Biochemist: The target is dTTP/UTP pyrophosphatase from Oscillospiraceae: MELILASGSPRRRQLLELYIKDFTVCASDFDEKAVQADTPEQLVEALARGKCLAVAGDHPDCLVVGSDTVVEVDGQVLGKPQDAEDAKRMLRALSGRTHAVHTGVCVSGGGRTESFVDSCKVRFFPLDEEEIERYTATAEPYDKAGAYAIQGRAALWLDRLEGDYYTIMGLPISRTARLIASFLAEKGGKR

The starting nanobody, numbered sequentially, is: QVQLQESGGGLVQAGGSLRLSCAASGTTDGIERTGWYRQAPGKERELVASISGESDTFYADSVKGRFTISRDNAKNTVYLQMNSLKPEDTAVYYCAVLKVLNVLLGEEEEYWGQGTQVTVSS

Here is the predicted structure of the unmutated complex.
């Protein structure tokens, strides 16, 4: 059974490569804007399922993995910013506070679909306006939930985290690998 | 290594259109995003538009509604369609990609094109 990663993210690709190298990448045109949910956790799980199942529908004999990441503060989801002002609004909301990063994962294959959500708490030092201006003038915020990437300059903002660092990076690989292994075990596959 | 081949610049009258192309070659796996930047004489380089591998887009306020960024994955090419051009759009336009080399070590590298001149006459 061929493994497909339903994500165009090179970061998720490299994280999955920690576990298994023989897979292909196939991003879908799944309409994320159509998804509605009552909580950030339900939202990110629904988005991961949507991405996964859209690709699985075109590849019925494959094992498909989908994932999505949102940032949340005070129950409000901070998605990917639409413009520089939106990015600044998000960074101001995160400044000097603890927020949550939620990553949903979905695996589908062989008539089975399972998903989960993993969450990490992240606390930032206070950010001054000059730093926010400089950061939002780069291209980095605009494809990241919450307008930041922890591996880049935003690492300088990190005060403390509690949870799985790889959830912040976009794929909680230890739990994801265990879920994939359970699907492969049903097919008699060995990892 | 990523090599970038830019094309499509030139001279155009105000109100006209140009389409810039940025073709990437070499080891192009791992490109996270492609951006178009511009630098007018005496000014700092500014981000004009960007597109990610998941097709998330950004546009500077000065070009929003007039410029469109798009990607052809089969050709490893990113386009900037520039409509309703104004004299203030006159600049050297640069394509740049960000490649993720090693996500675990935080290793990333930017590759830049040589730039292409866009001149908008009144």
């Amino acid at each position: 059974m061929e493994l497909i990663l339903a994500s165009g993210s090179p970061r998720r690709r490299q994280l999955l490569e920690l576990y298994i190298k023989d897979f292909t990448v196939c991003a879908s045109d799944f309409d994320e804007k159509a998804v509605q949910a009552d909580t950030p956790e339900q939202l990110v799980e629904a988005l991961a399922r949507g991405k996964c199942l859209a690709v699985a529908g075109d590849h019925p004999d494959c094992l498909v993995v989908g994932s999505d990441t949102v940032v949340e503060v005070d129950g409000q989801v901070l998605g990917k910013p639409q413009d520089a002002e939106d990015a600044k609004r998000m960074l101001r909301a995160l400044s000097g506070r603890t927020h949550a990063v939620h990553t949903g994962v979905c695996v589908s294959g062989g008539g089975r679909t399972e998903s989960f959500v993993d969450s990490c708490k992240v606390r930032f030092f206070p950010l001054d306006e000059e730093e926010i201006e400089r950061y939002t003038a780069t291209a980095e915020p605009y494809d990241k939930a919450g307008a930041y990437a922890i591996q880049g300059r935003a690492a300088l903002w990190l005060d403390r985290l509690e949870g799985d660092y790889y959830t912040i990076m976009g794929l909680p690989i230890s739990r994801t690998a265990r879920l994939i292994a359970s699907f492969l075990a049903e097919k008699g596959g060995k990892r | 290594q990523v090599q970038l081949q830019e094309s499509g610049g030139g001279l155009v009258q105000a109100g006209g259109s140009l389409r810039l192309s940025c073709a990437a070659s070499g080891t192009t796996d791992g490109i996270e995003r492609t951006g178009w930047y511009r630098q007018a004489p005496g000014k700092e380089r500014e981000l004009v538009a960007s597109i990610s591998g998941e097709s998330d887009t950004f546009y500077a306020d000065s070009v929003k509604g007039r410029f469109t960024i798009s990607r052809d994955n089969a050709k490893n090419t990113v386009y900037l369609q520039m409509n309703s051009l104004k004299p203030e759009d006159t600049a050297v336009y640069y394509c740049a990609v960000l490649k993720v080399l090693n996500v675990l070590l935080g290793e990333e590298e930017e590759y830049w094109g040589q730039g292409t001149q866009v001149t908008v006459s009144s």

Structural biologist: All the structures and binding effects here are computed, and only experiments could confirm them.

Biochemist: What happens with R33L in CDR1 and E54D in CDR2?

Structural biologist: The pair ranks worse, so the starting design remains the parent. The binder's Arg33 lies against the target's Ala139 and Glu140, whereas leucine meets Asp143 instead. The shorter Asp54 keeps the hydrogen bonds to target Ser7 and Gly8 and the salt bridge to Arg12, but trades a bridge to Lys80 for one to Lys51. Either change could be responsible.

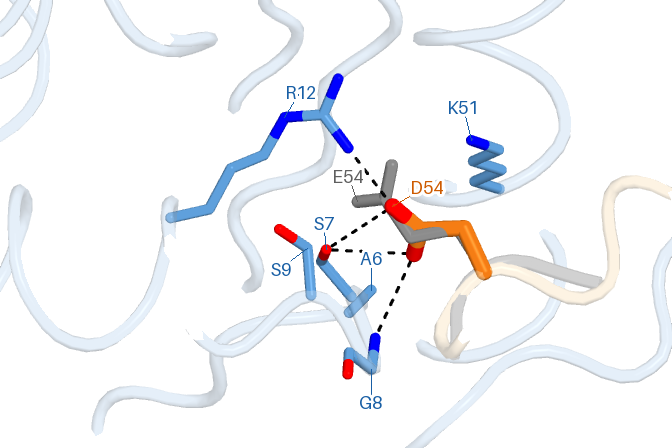
E54D near target Ser7, Gly8, Arg12 and Lys51, with the old binder laid onto the new pose, the old side chain gray, the new one orange and target residues blue. In every panel, a dashed line is a polar contact in that particular model; the description keeps to bonds found in a majority of the models.

Biochemist: How about E32K in CDR1 with F58Q in CDR2?

Structural biologist: That step ranks far worse, and the binder cannot be placed reliably. In the parent, Glu32 forms salt bridges with target Arg11 and Lys144, which lysine would probably repel. Glutamine also removes the ring that rests against target Asp83 and Tyr142, so the causes are entangled.

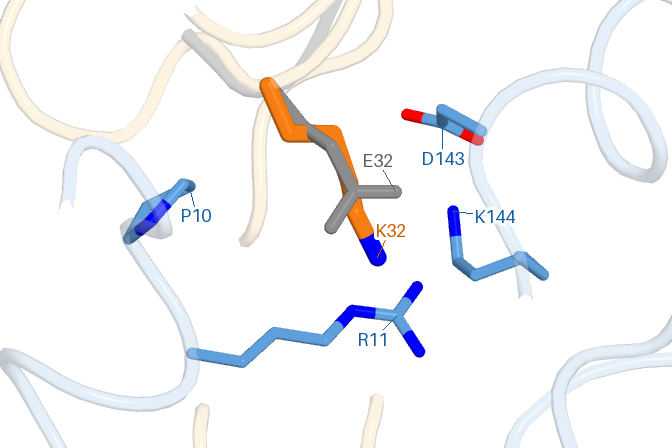
E32K laid onto the parent's pose, near target Pro10, Arg11, Asp143 and Lys144.

Biochemist: And F58Y alone?

Structural biologist: It is predicted to strengthen binding and gives a new parent. Tyrosine keeps the ring against target Asp83 and Tyr142, adding a hydroxyl that may suit this partly polar surface. Elsewhere, the backbone of binder Val103 gains a hydrogen bond to target Gln151.

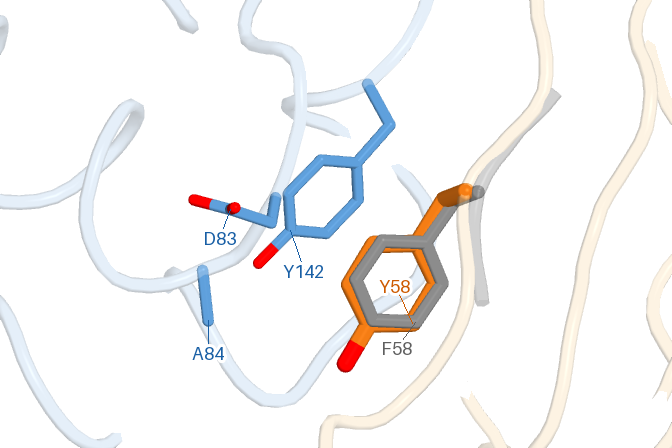
F58Y beside target Asp83, Ala84 and Tyr142.

Biochemist: What does E32D do?

Structural biologist: It ranks far worse. Aspartate still bridges to target Arg11 and Lys144, but no longer nestles against Arg11. Binder Val100 and Glu108 also lose their contacts with that arginine, and the bond to Gln151 goes. Glutamate's extra carbon apparently matters along with its charge.

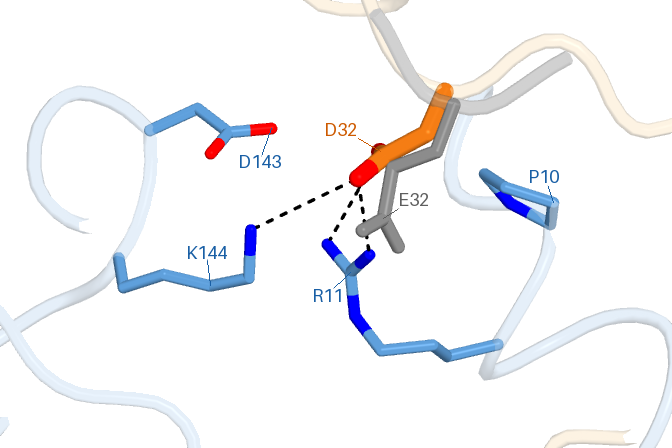
E32D among target Pro10, Arg11, Asp143 and Lys144.

Biochemist: What about I31V in CDR1 and N102R in CDR3?

Structural biologist: Together they are predicted to weaken binding. Before and after, binder position 31 only grazes target Pro10, and position 102 only grazes Gln14. The backbone of binder Leu101 even gains a hydrogen bond to Gln14, so the contacts don't explain the loss.

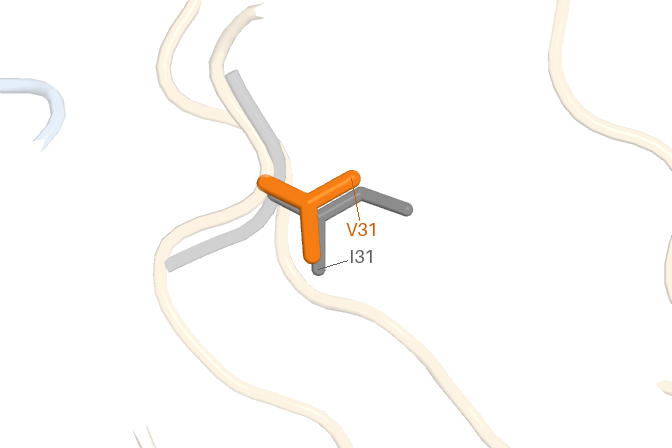
I31V, with no target residue close enough to be drawn.

Biochemist: Take D56N in CDR2 with L98F in CDR3.

Structural biologist: This variant ranks far worse. Neutral Asn56 offers target Lys80 a hydrogen bond in place of a salt bridge, while Phe98 loses leucine's faint contact with Arg11. The binder's Glu32 also fits less closely against Arg11, and its Glu54 loses the bond to Gly8. The missing charge is a plausible cause, though it isn't isolated.

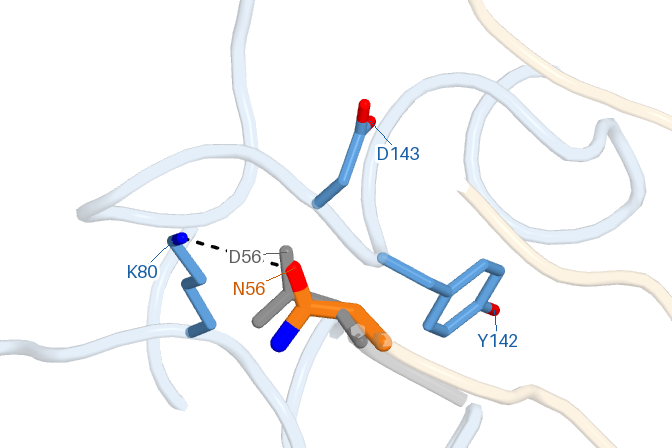
D56N near target Lys80, Tyr142 and Asp143.

Biochemist: How does R33S fare with L98Y?

Structural biologist: Predicted binding weakens sharply. In this parent, Arg33 covers target Ala139 and Glu140 and forms a salt bridge with Asp143, whereas little serine just brushes Ala139. Tyr98 reaches Ala139 too, but perhaps cannot replace what is lost. Binder Val103 also gives up its bond to Gln151.

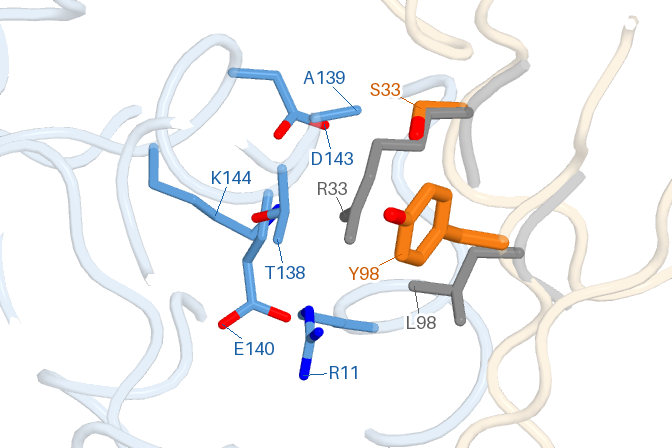
R33S and L98Y near target Arg11, Ala139, Glu140 and Asp143.

Biochemist: And R33N with L104D in CDR3?

Structural biologist: The combination ranks far worse. Asn33 only skims target Ala139, Asp143 and Lys144. Asp104 gains a hydrogen bond to target Tyr166 but abandons leucine's hydrophobic contact with Leu18. Both changes give up close packing, so either may be costly.

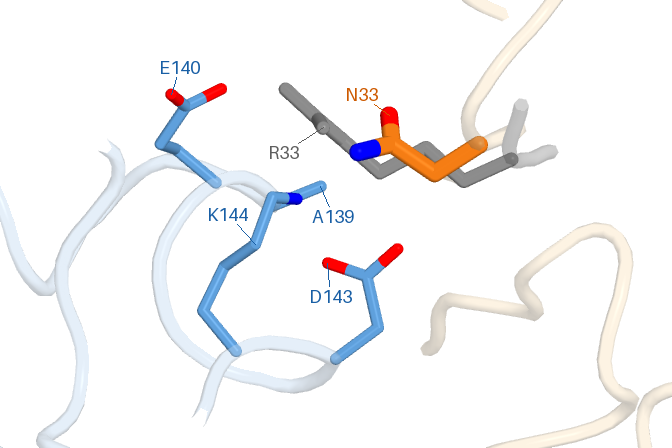
R33N near target Ala139, Glu140, Asp143 and Lys144.

Biochemist: What comes of R33Y with E108Q in CDR3?

Structural biologist: They are predicted to strengthen binding, and both join the parent. Tyr33 loses the bridge to target Asp143 but still covers Ala139 and Glu140, with no positive charge beside Lys144. Gln108 hydrogen-bonds to target Arg11 in place of a salt bridge and removes a negative charge near Glu140. Framework Leu47 also gains contact with target Tyr142. Relieving like-charge repulsion may outweigh the two lost bridges, though neither change can be credited alone.

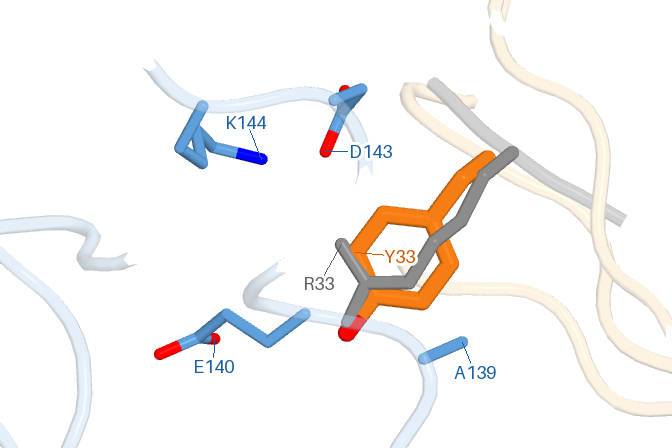
R33Y beside target Ala139, Glu140, Asp143 and Lys144.

Biochemist: What is the effect of G30N in CDR1?

Structural biologist: It ranks far worse. Asparagine presses against target Pro10, which glycine hardly reaches, but binder Leu47 loses Tyr142 and Val100 loses Arg11. The loop may need glycine's small size or backbone freedom to seat the rest of the interface.

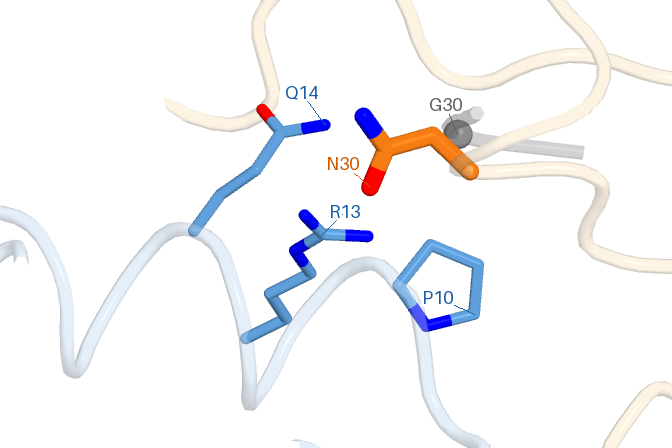
G30N near target Pro10, Arg13 and Gln14.

Biochemist: How about I31M with V100Q in CDR3?

Structural biologist: A large drop in binding is predicted. Met31 stays as peripheral to target Pro10 as isoleucine. Gln100 keeps the backbone hydrogen bond to target Gln14 but loses valine's snug fit against Pro10 and Arg11, and the binder's bonds from Val103 to Gln151 and Gln108 to Arg11 disappear. That points toward a compact nonpolar residue at 100, without clearing methionine.

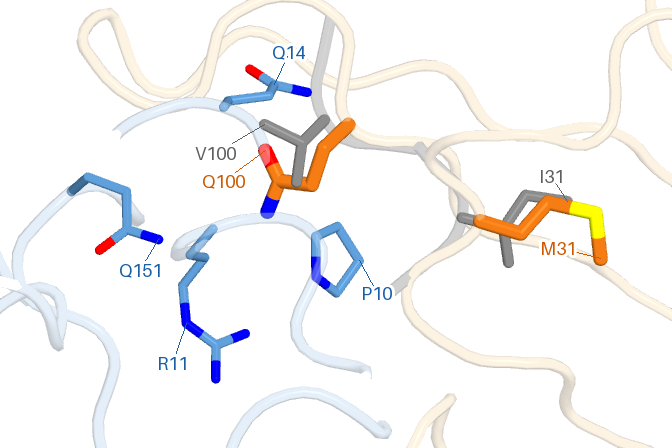
V100Q and I31M near target Pro10, Arg11, Gln14 and Gln151.

Biochemist: And G106N in CDR3?

Structural biologist: The change ranks worse. Glycine is only just in contact with target Gln151, while asparagine lies against it and forms hydrogen bonds, including one to its backbone. Those gains don't account for the result. Perhaps the loop pays more for losing glycine's flexibility than the bonds return.

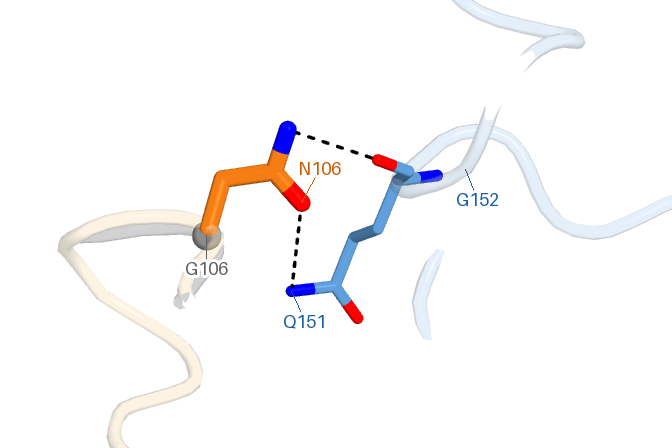
G106N beside target Gln151 and Gly152.

Biochemist: What about G53Q in CDR2 with L101E in CDR3?

Structural biologist: This pair ranks better, and both changes are carried forward. Old and new residues alike sit at the fringe, binder position 53 near target Gly8 and 101 near Gln14. Polar side chains may suit such positions, but the contacts offer no explanation.

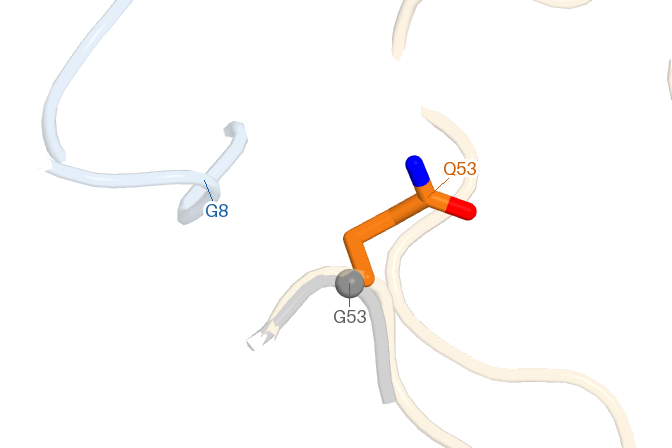
G53Q near target Gly8.

Biochemist: How do N102S and Q108D, both in CDR3, compare with that parent?

Structural biologist: They are predicted to weaken binding. Ser102, like asparagine, makes only glancing contact with target Gln14. Asp108 turns the hydrogen bond with target Arg11 back into a salt bridge, without an overall benefit. Neutral glutamine may suit this spot better than either acid, although serine could be the cause.

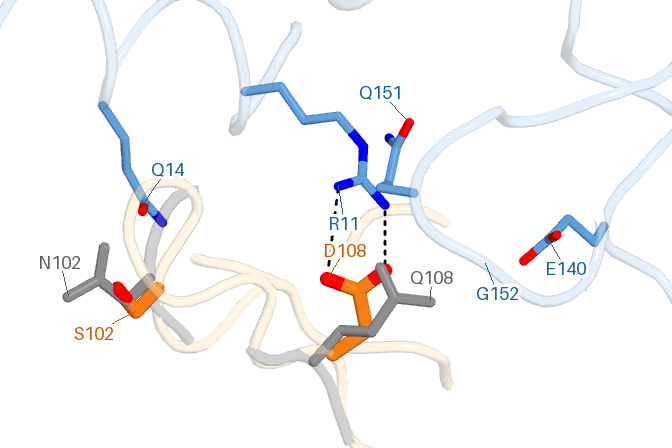
Q108D and N102S near target Arg11, Gln14, Glu140 and Gln151.

Biochemist: And I31R with N102D?

Structural biologist: The step ranks far worse, with no dependable placement of the binder. In the parent, Ile31 and Asn102 make only marginal contact with target Pro10 and Gln14. Arginine might be repelled by the target's nearby Arg11 and Arg13, but without a reliable complex that is speculation.

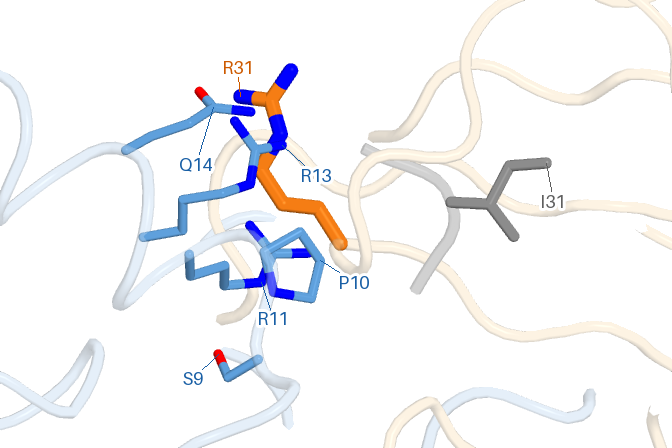
I31R laid onto the parent's pose, near target Pro10, Arg11, Arg13 and Gln14.

Biochemist: Which design is best overall?

Structural biologist: The one carrying R33Y, G53Q, F58Y, L101E and E108Q. It ranks far better than the start, and its interface is predicted with confidence.

Its sequence is: QVQLQESGGGLVQAGGSLRLSCAASGTTDGIEYTGWYRQAPGKERELVASISQESDTYYADSVKGRFTISRDNAKNTVYLQMNSLKPEDTAVYYCAVLKVENVLLGEQEEYWGQGTQVTVSS

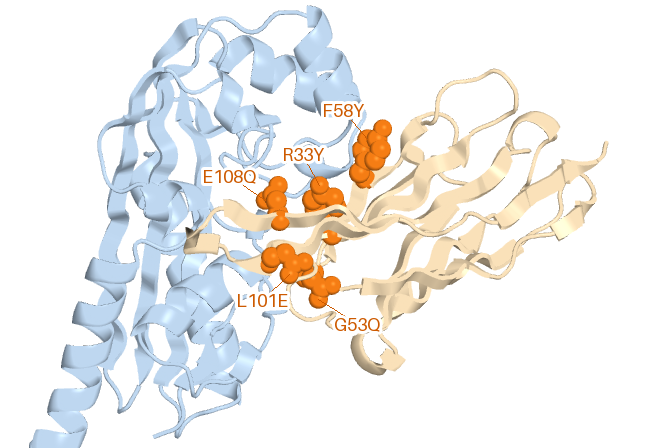
The final complex, with the target pale blue, the binder pale orange and side chains that differ from the start as orange spheres.

Biochemist: So what does this target want from a binder?

Structural biologist: The predictions favor glutamate at binder position 32, long enough to lie against target Arg11 while pairing with it and Lys144. Tyrosine is favored at 58, against Asp83, Ala84 and Tyr142. The best model also uses Glu54 to hydrogen-bond with target Ser7 and Gly8, Asp56 to pair with Lys80, and Lys64 to pair with Asp83.

In CDR3, nonpolar Val100, Val103 and Leu104 cover the target's Arg11, Gln14, Leu15, Leu18 and Met169 between them, with backbone bonds to Gln14 and Gln151. Where the target mixes charges, a large neutral ring at 33 and a neutral amide at 108 are favored as a pair.

The clearest things to avoid are shortening Glu32 and replacing Gly30 or Gly106 with asparagine, even for extra contacts. Paired changes also caution against positive charge at 31 or 32, smaller residues at 33, neutralizing 56, and polar residues at 100 or 104.